Side-chain changes in a nanobody designed against dephospho-CoA kinase

The target was dephospho-CoA kinase from a Tissierellia bacterium: MIFKVGITGDIASGKSTVTSYLRKKGFTVIDADAISRSMTKDGSSVLREIEASFPGVVHDRKLDRKKLGRMVFSDPQKRKQLNAILHPLIRKEIRRQLDESGQIVFLDAPLLYEGGYEKEMDVVIYLALSKELQLERLMLRDGLSRQEALERMHSFDVPREEKMRKSYVIDNSGSFEDLLEKVDIFLDAFGLEKLR

The starting binder was a nanobody (VHH) of 122 residues: QVQLQESGGGLVQAGGSLRLSCAASGSVLSILTTGWYRQAPGKEREFVATIDRVSNANYADSVKGRFTISRDNAKNTVYLQMNSLKPEDTAVYYCAVSKRNGATNPEDMDYWGQGTQVTVSS

The two are predicted to dock like this:
Amino acid sequence: MIFKVGITGDIASGKSTVTSYLRKKGFTVIDADAISRSMTKDGSSVLREIEASFPGVVHDRKLDRKKLGRMVFSDPQKRKQLNAILHPLIRKEIRRQLDESGQIVFLDAPLLYEGGYEKEMDVVIYLALSKELQLERLMLRDGLSRQEALERMHSFDVPREEKMRKSYVIDNSGSFEDLLEKVDIFLDAFGLEKLR
Amino acid sequence: QVQLQESGGGLVQAGGSLRLSCAASGSVLSILTTGWYRQAPGKEREFVATIDRVSNANYADSVKGRFTISRDNAKNTVYLQMNSLKPEDTAVYYCAVSKRNGATNPEDMDYWGQGTQVTVSS
Repeated sequence: MIFKVGITGDIASGKSTVTSYLRKKGFTVIDADAISRSMTKDGSSVLREIEASFPGVVHDRKLDRKKLGRMVFSDPQKRKQLNAILHPLIRKEIRRQLDESGQIVFLDAPLLYEGGYEKEMDVVIYLALSKELQLERLMLRDGLSRQEALERMHSFDVPREEKMRKSYVIDNSGSFEDLLEKVDIFLDAFGLEKLR
Repeated sequence: QVQLQESGGGLVQAGGSLRLSCAASGSVLSILTTGWYRQAPGKEREFVATIDRVSNANYADSVKGRFTISRDNAKNTVYLQMNSLKPEDTAVYYCAVSKRNGATNPEDMDYWGQGTQVTVSS
């Protein structure tokens, strides 16, 4: 059996630091966002179905991502339609990569709980960051006002508290080195170093 | 898909000690919380102690300072060292595990052992 570890967390919580560290240690980390992007790369067979549902967005077997984005941005029904086309493909590819991995695999998915992927994981790491630090990073990184940052932090379909209760929590309120030490503690506590 | 086997219960005089063991098998790597619970005759099952994968422990107020929970990850076994036992500690002691972080209520536990009797005589 392949041991499957989900990685998710608060906005701006340092997931990339954790995933880079895990890769440097030799662990396989599947990037759910990269998979999502790959489903619609040039020449992909799904582009025919997208063109049928959203005429004018595919030219020369290439997706015009800006045009598709504009078509679905203000139309909830079109967003639902596009998701219905893509979500099954993304899920299938995630499952394929999980099943082809060695003894252990990590899945980096910002919307892990919202997409229902936690049910396929043996354990989920939740990277926690204080609300104050989340605000600070969102305001600095994205140029958001405090109010806009707060709205973004509360926009998730699954409550933060529920995610934390179902996860192994790693708090990233300290230094970079503190975060890496907590990752090492997790790996040791679950005996995972020997599985890579 | 986790099986729990308790051992170490028995009869002991007040002031004495016992060490309970809970050996887990099956899908043990998904467990986030392991705990001990007890049920005296005519009472509801109550929290005694929990431990997480990194040995952070929580205790009921009634046992703090007298009981120590610990774990051996290599053996997939959790222990409850019970010192300075009192007749009020008489109960069936149950091991339980949860896939949830910070589980303490019996309702949060996913798998239960069959229990081991601890009897403390005066």

The site comprised target residues from strands (F3, V123, Y168, V169), helices (M164 to K166, I185, A189, F190) and loops (M1, I2, D122, S167), mixing hydrophobic and charged surface. In the starting binder, L29 of CDR1 lay against target F3, and L32 against target S167 and F190. From CDR2, R53 met target A189 and F190, and V54 touched target I185, while R100 and N101 of CDR3 sat beside target R165. Numbering ran sequentially along each chain, without an antibody scheme.

All structures and binding effects described here were computed, and none was tested by experiment. Each design made one change to the current lead, the best sequence up to that point, and a change was carried forward only where stated.

1. The first design made the change S30G in CDR1, where the serine had only grazed target D122. The binder bearing S30G was predicted to engage the target more tightly than the starting binder did, and it became the current lead. Glycine made the same marginal contact, so the contacts did not explain the gain. Its greater backbone freedom may have let the loop settle more comfortably.

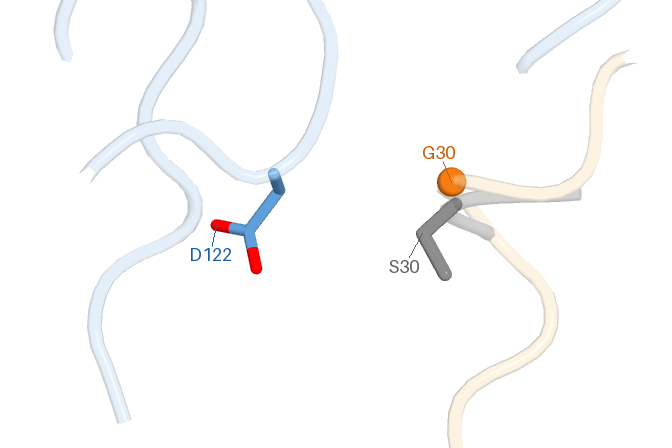
The S30G change beside target D122, with the old side chain in gray, the new residue in orange and the target in blue. The close-ups each come from a single predicted structure, whose polar contacts are dashed; a bond that most other predictions lack is treated as absent in the text.

2. V54L lengthened a CDR2 side chain that, in the current lead, rested on target Y168. For the modelled complex, this was a strongly affinity-reducing change. The variant could not be placed on the target with confidence, leaving no new contacts to interpret. Because leucine preserved hydrophobicity, the compact, β-branched shape of valine probably mattered.

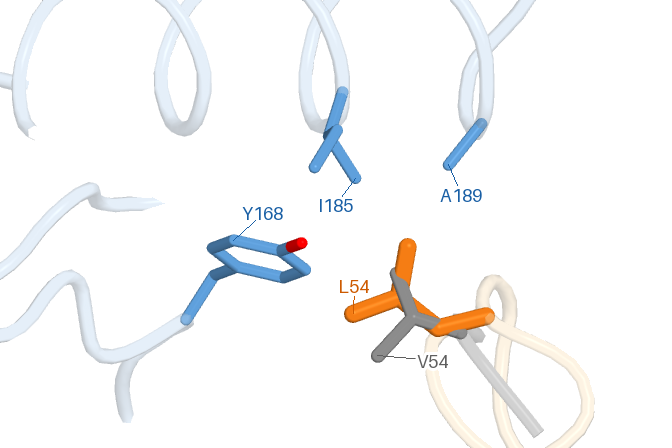
Binder V54L with target Y168, I185 and A189.

3. N101D put an acid in place of the CDR3 asparagine that lay against target R165 and shared a backbone-to-backbone hydrogen bond with it. The change was expected to leave the binder far less able to bind. No reliable pose emerged. Although aspartate might seem a natural partner for arginine, the cost of stripping water from a charged group may have outweighed any attraction.

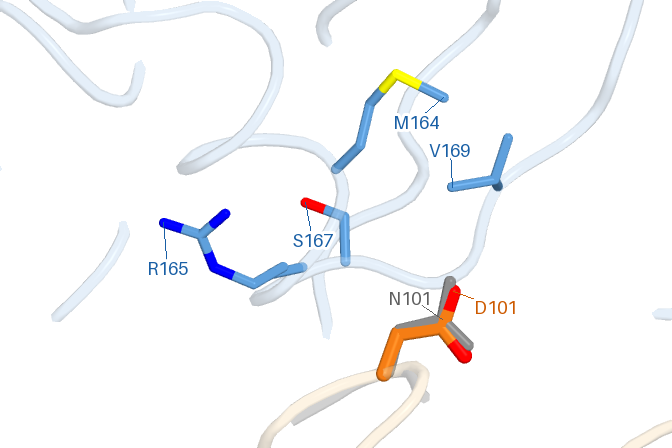
The N101D variant laid onto the current lead's pose, with target M164, R165, S167 and V169.

4. L32V shortened the CDR1 leucine that contacted target S167 and F190. The resulting binder was predicted to engage the target much less tightly than the current lead, and its placement was uncertain. Valine branches closer to the backbone and plausibly could not fill the space that leucine had occupied.

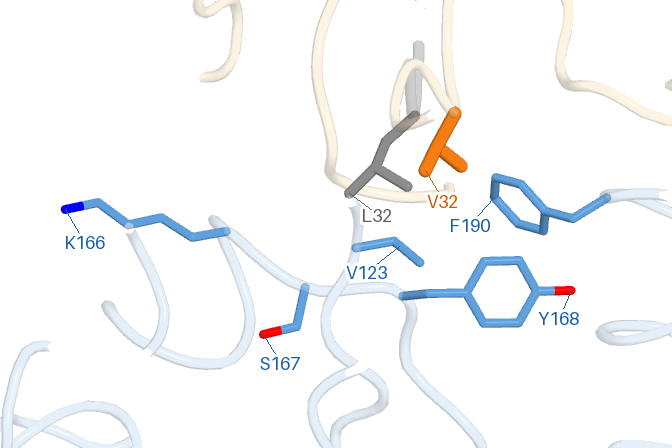
Binder L32V among target V123, K166, S167, Y168 and F190.

5. L29F introduced an aromatic ring at the CDR1 position where leucine leaned on target F3. The change was computed to reduce affinity sharply. With no dependable model of the complex, there was no evidence that the two rings stacked. A broad, rigid side chain may have been hard to accommodate beside F3.

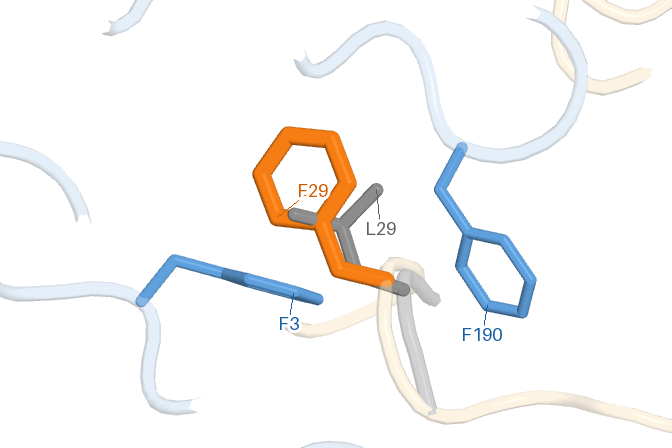
Binder L29F near target F3 and F190.

6. L29P replaced the same leucine, the partner of target F3, with proline. This was predicted to leave the binder less able to bind. Proline still touched F3 and also met target D122, while binder G30 gained a backbone-to-backbone hydrogen bond with D122. The added contacts did not account for the loss, which may have reflected a constrained loop or the shorter reach of proline.

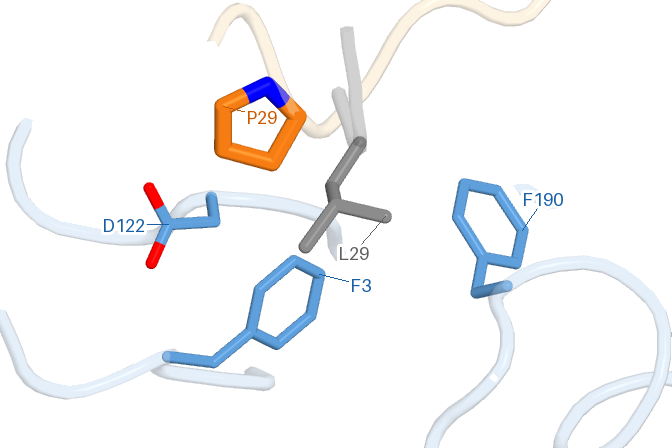
Binder L29P with target F3, D122 and F190.

7. L32N exchanged the leucine lying against target S167 and F190 for a polar residue of similar size. The binder bearing L32N was expected to hold the target far less tightly than the current lead did. Its bound position remained unresolved. An amide, which needs hydrogen-bond partners when buried, was probably a poor substitute for hydrocarbon next to the F190 ring.

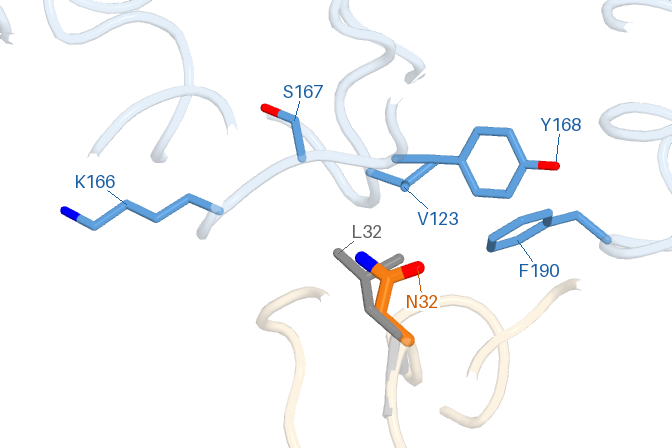
The L32N variant superimposed on the current lead's pose, with target V123, K166, S167, Y168 and F190.

8. N101T placed threonine where the CDR3 asparagine had touched target R165 and bonded to its backbone. In the prediction, this change lowered affinity greatly, and no trustworthy pose was found. Threonine is neutral, so charge alone could not explain both losses at this position. Asparagine may have supported a local conformation that presented the binder's backbone to R165.

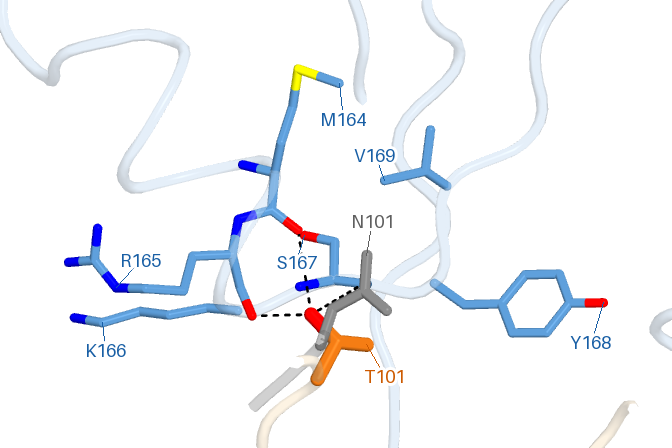
Binder N101T alongside target residues M164 to V169.

9. L32T put a small, hydroxyl-bearing residue in place of the leucine contacting target S167 and F190. The variant was computed to be less able to bind. Threonine lay against target Y168 in a shifted pose, in which binder R53 and V54 gained packing against target A189, and binder R100 against target R165. However, binder V54 left Y168, and binder N101 lost both its packing and its backbone bond with R165. Leucine therefore seemed to help hold the wider interface in register.

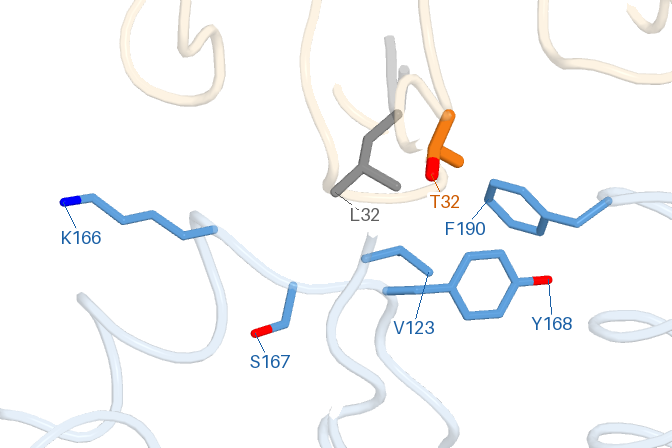
Binder L32T with target V123, K166, S167, Y168 and F190.

10. I31P altered a CDR1 isoleucine that made only glancing contact with target F190. The binder carrying it was predicted to engage the target much more weakly than the current lead, and it could not be positioned reliably. So slight a contact hardly explained so large a loss. Proline, which restricts the backbone and lacks an amide hydrogen, may have distorted the loop, or the isoleucine may have supported it from within.

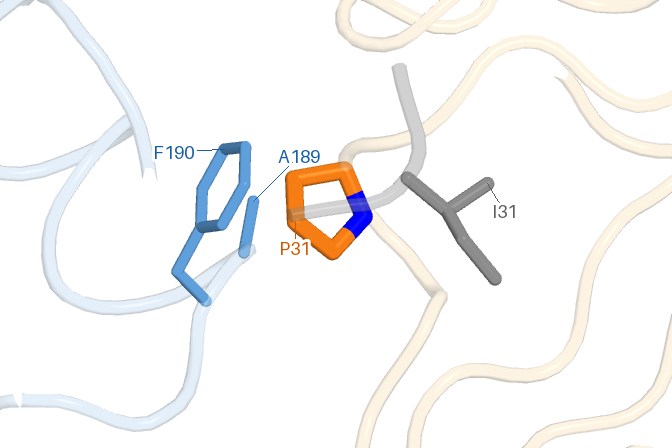
The I31P variant overlaid on the current lead's pose, near target A189 and F190.

11. V54P brought proline into CDR2 in place of the valine resting on target Y168. This was a severely affinity-reducing change in the model, which gave no convincing bound arrangement. Taken with V54L, the result suggested that the position needed both the shape of valine and the backbone geometry it allowed.

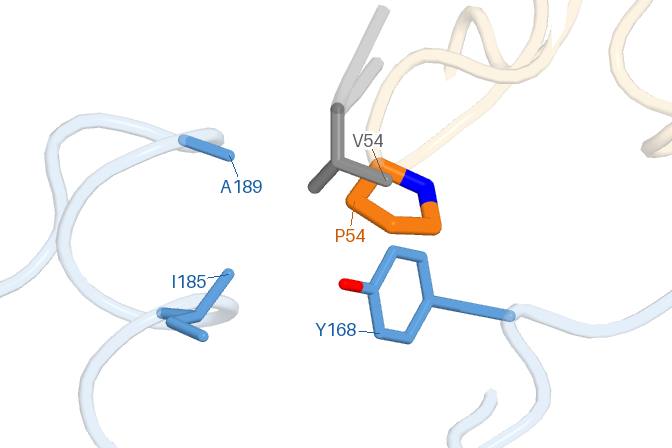
The V54P variant laid onto the current lead's pose, with target Y168, I185 and A189.

12. R53Q replaced the CDR2 arginine that hydrogen-bonded to the backbone of target A189 and lay against target F190. The change was expected to leave the binder much less able to bind, and no pose could be assigned with assurance. Glutamine can also donate hydrogen bonds, but it is shorter and uncharged, and perhaps could not reach the A189 backbone while covering the neighbouring ring.

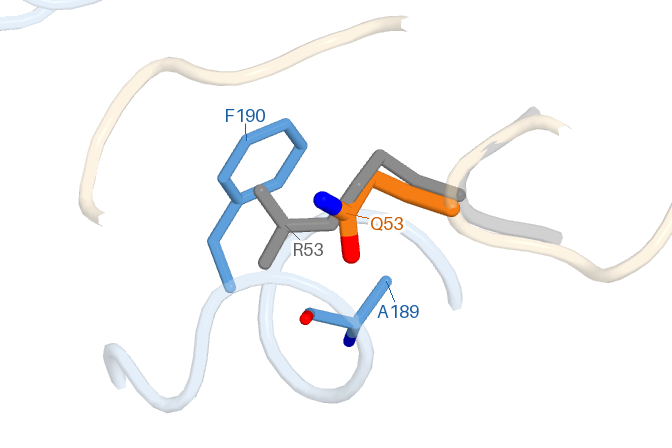
Binder R53Q beside target A189 and F190.

13. G30T restored a side chain at the CDR1 position where glycine just brushed target D122. The binder bearing G30T was predicted to engage the target less tightly than the current lead did. Threonine made fuller contact with D122, to no apparent benefit. The preference for glycine over both serine and threonine suggested that backbone freedom counted for more here than side-chain contact.

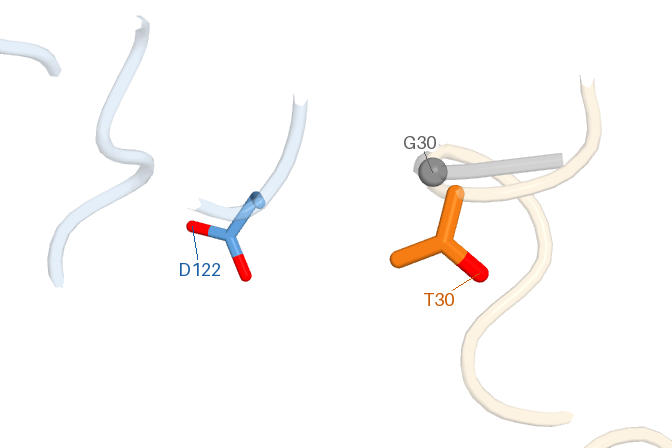
Binder G30T next to target D122.

14. L29V shortened the CDR1 leucine that sat against target F3. The computed effect was a large reduction in affinity. Valine touched both F3 and target D122, so the contacts offered no clear cause. Together with the phenylalanine and proline results, this pointed to a need for length and flexibility, which hydrophobicity alone did not satisfy.

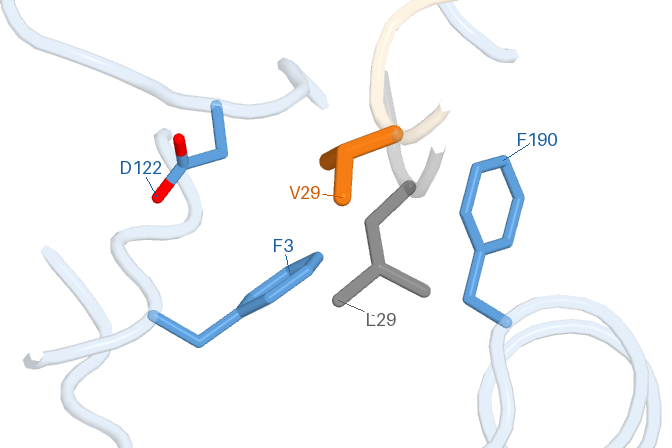
Binder L29V with target F3, D122 and F190.

15. R100L substituted leucine for a CDR3 arginine that made only faint contact with target R165. The change was predicted to leave the binder far better able to bind, and this design, which retained S30G, became the current lead. Leucine nestled against target R165 and K166. It probably relieved repulsion between like charges while offering a nonpolar surface to the long aliphatic stems of those two residues.

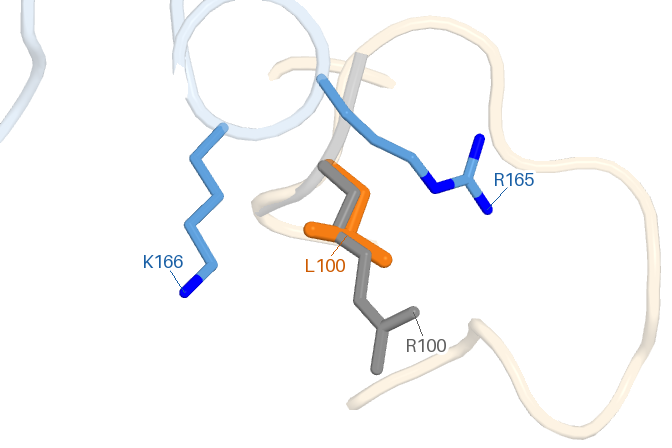
Binder R100L beside target R165 and K166.

16. L29R placed a long, positively charged side chain where leucine had contacted target F3. The binder bearing L29R was predicted to engage the target more tightly than the current lead, and it took over that role. Arginine kept the F3 contact, hydrogen-bonded to the backbones of target M1 and I2, and lay against target D122, forming a salt bridge with it. Binder L32 meanwhile lost its contact with target F190. The flexible stem of arginine apparently stood in for leucine, while its charged tip reached polar partners that leucine could not use.

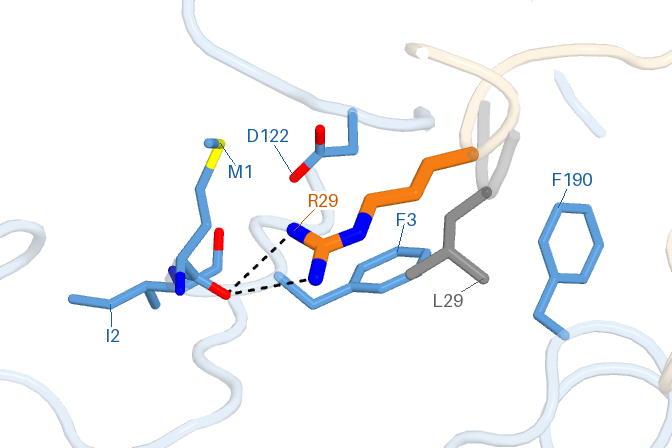
Binder L29R with target M1, I2, F3, D122 and F190.

17. I31A trimmed the CDR1 isoleucine that skimmed target F190. For the modelled complex, this was an affinity-reducing change. Alanine remained at the margin of F190, and binder N101 gained a hydrogen bond to the backbone of target S167, but binder R29 lost its packing against target D122, as did binder V54 against target I185. As with I31P, the effect seemed indirect, with isoleucine perhaps helping to position the binding loops.

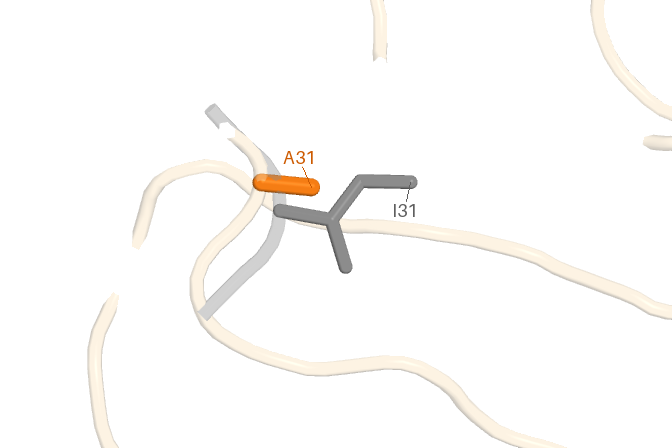
The binder's I31A change, with no target residue near enough to be drawn.

The best design overall combined S30G, R100L and L29R. It was predicted to bind far better than the starting nanobody, and its interface was modelled with confidence.

Its sequence was: QVQLQESGGGLVQAGGSLRLSCAASGSVRGILTTGWYRQAPGKEREFVATIDRVSNANYADSVKGRFTISRDNAKNTVYLQMNSLKPEDTAVYYCAVSKLNGATNPEDMDYWGQGTQVTVSS

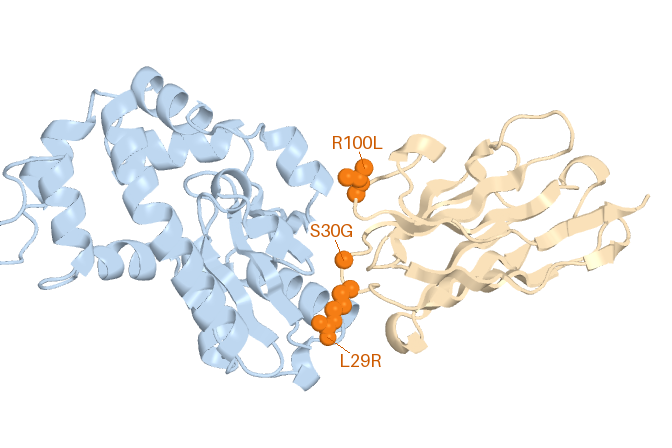
The whole final complex, with the target in pale blue, the binder in pale orange and the side chains that differ from the start as orange spheres.

Taken together, the predictions favored a binder that answered each part of the site with a different chemistry. At binder position 29 they favored a long, flexible, basic side chain that could lie on target F3 and reach D122 and the backbone of M1 and I2. Facing target R165 and K166, they favored nonpolar leucine at position 100, followed by asparagine at 101, whose backbone bonded to R165. The more hydrophobic surface was best served by binder L32 against target S167 and Y168, binder V54 against target Y168 and I185, and binder R53 spanning target F190 and the A189 backbone. In the final model, binder D108 also formed a salt bridge with target R165, and framework residue N73 bonded to the backbone of target A189, although neither position was varied.

Within CDR1, the predictions also favored glycine at 30 and isoleucine at 31, despite their minimal contact with the target. They argued against arginine at 100, proline at 29, 31 or 54, and smaller or polar residues at 32. Even apparently mild exchanges, including L29V, L29F, R53Q, V54L, N101D and N101T, carried large predicted losses, which suggested that this surface required the length and shape of each side chain to match as well as its chemical class.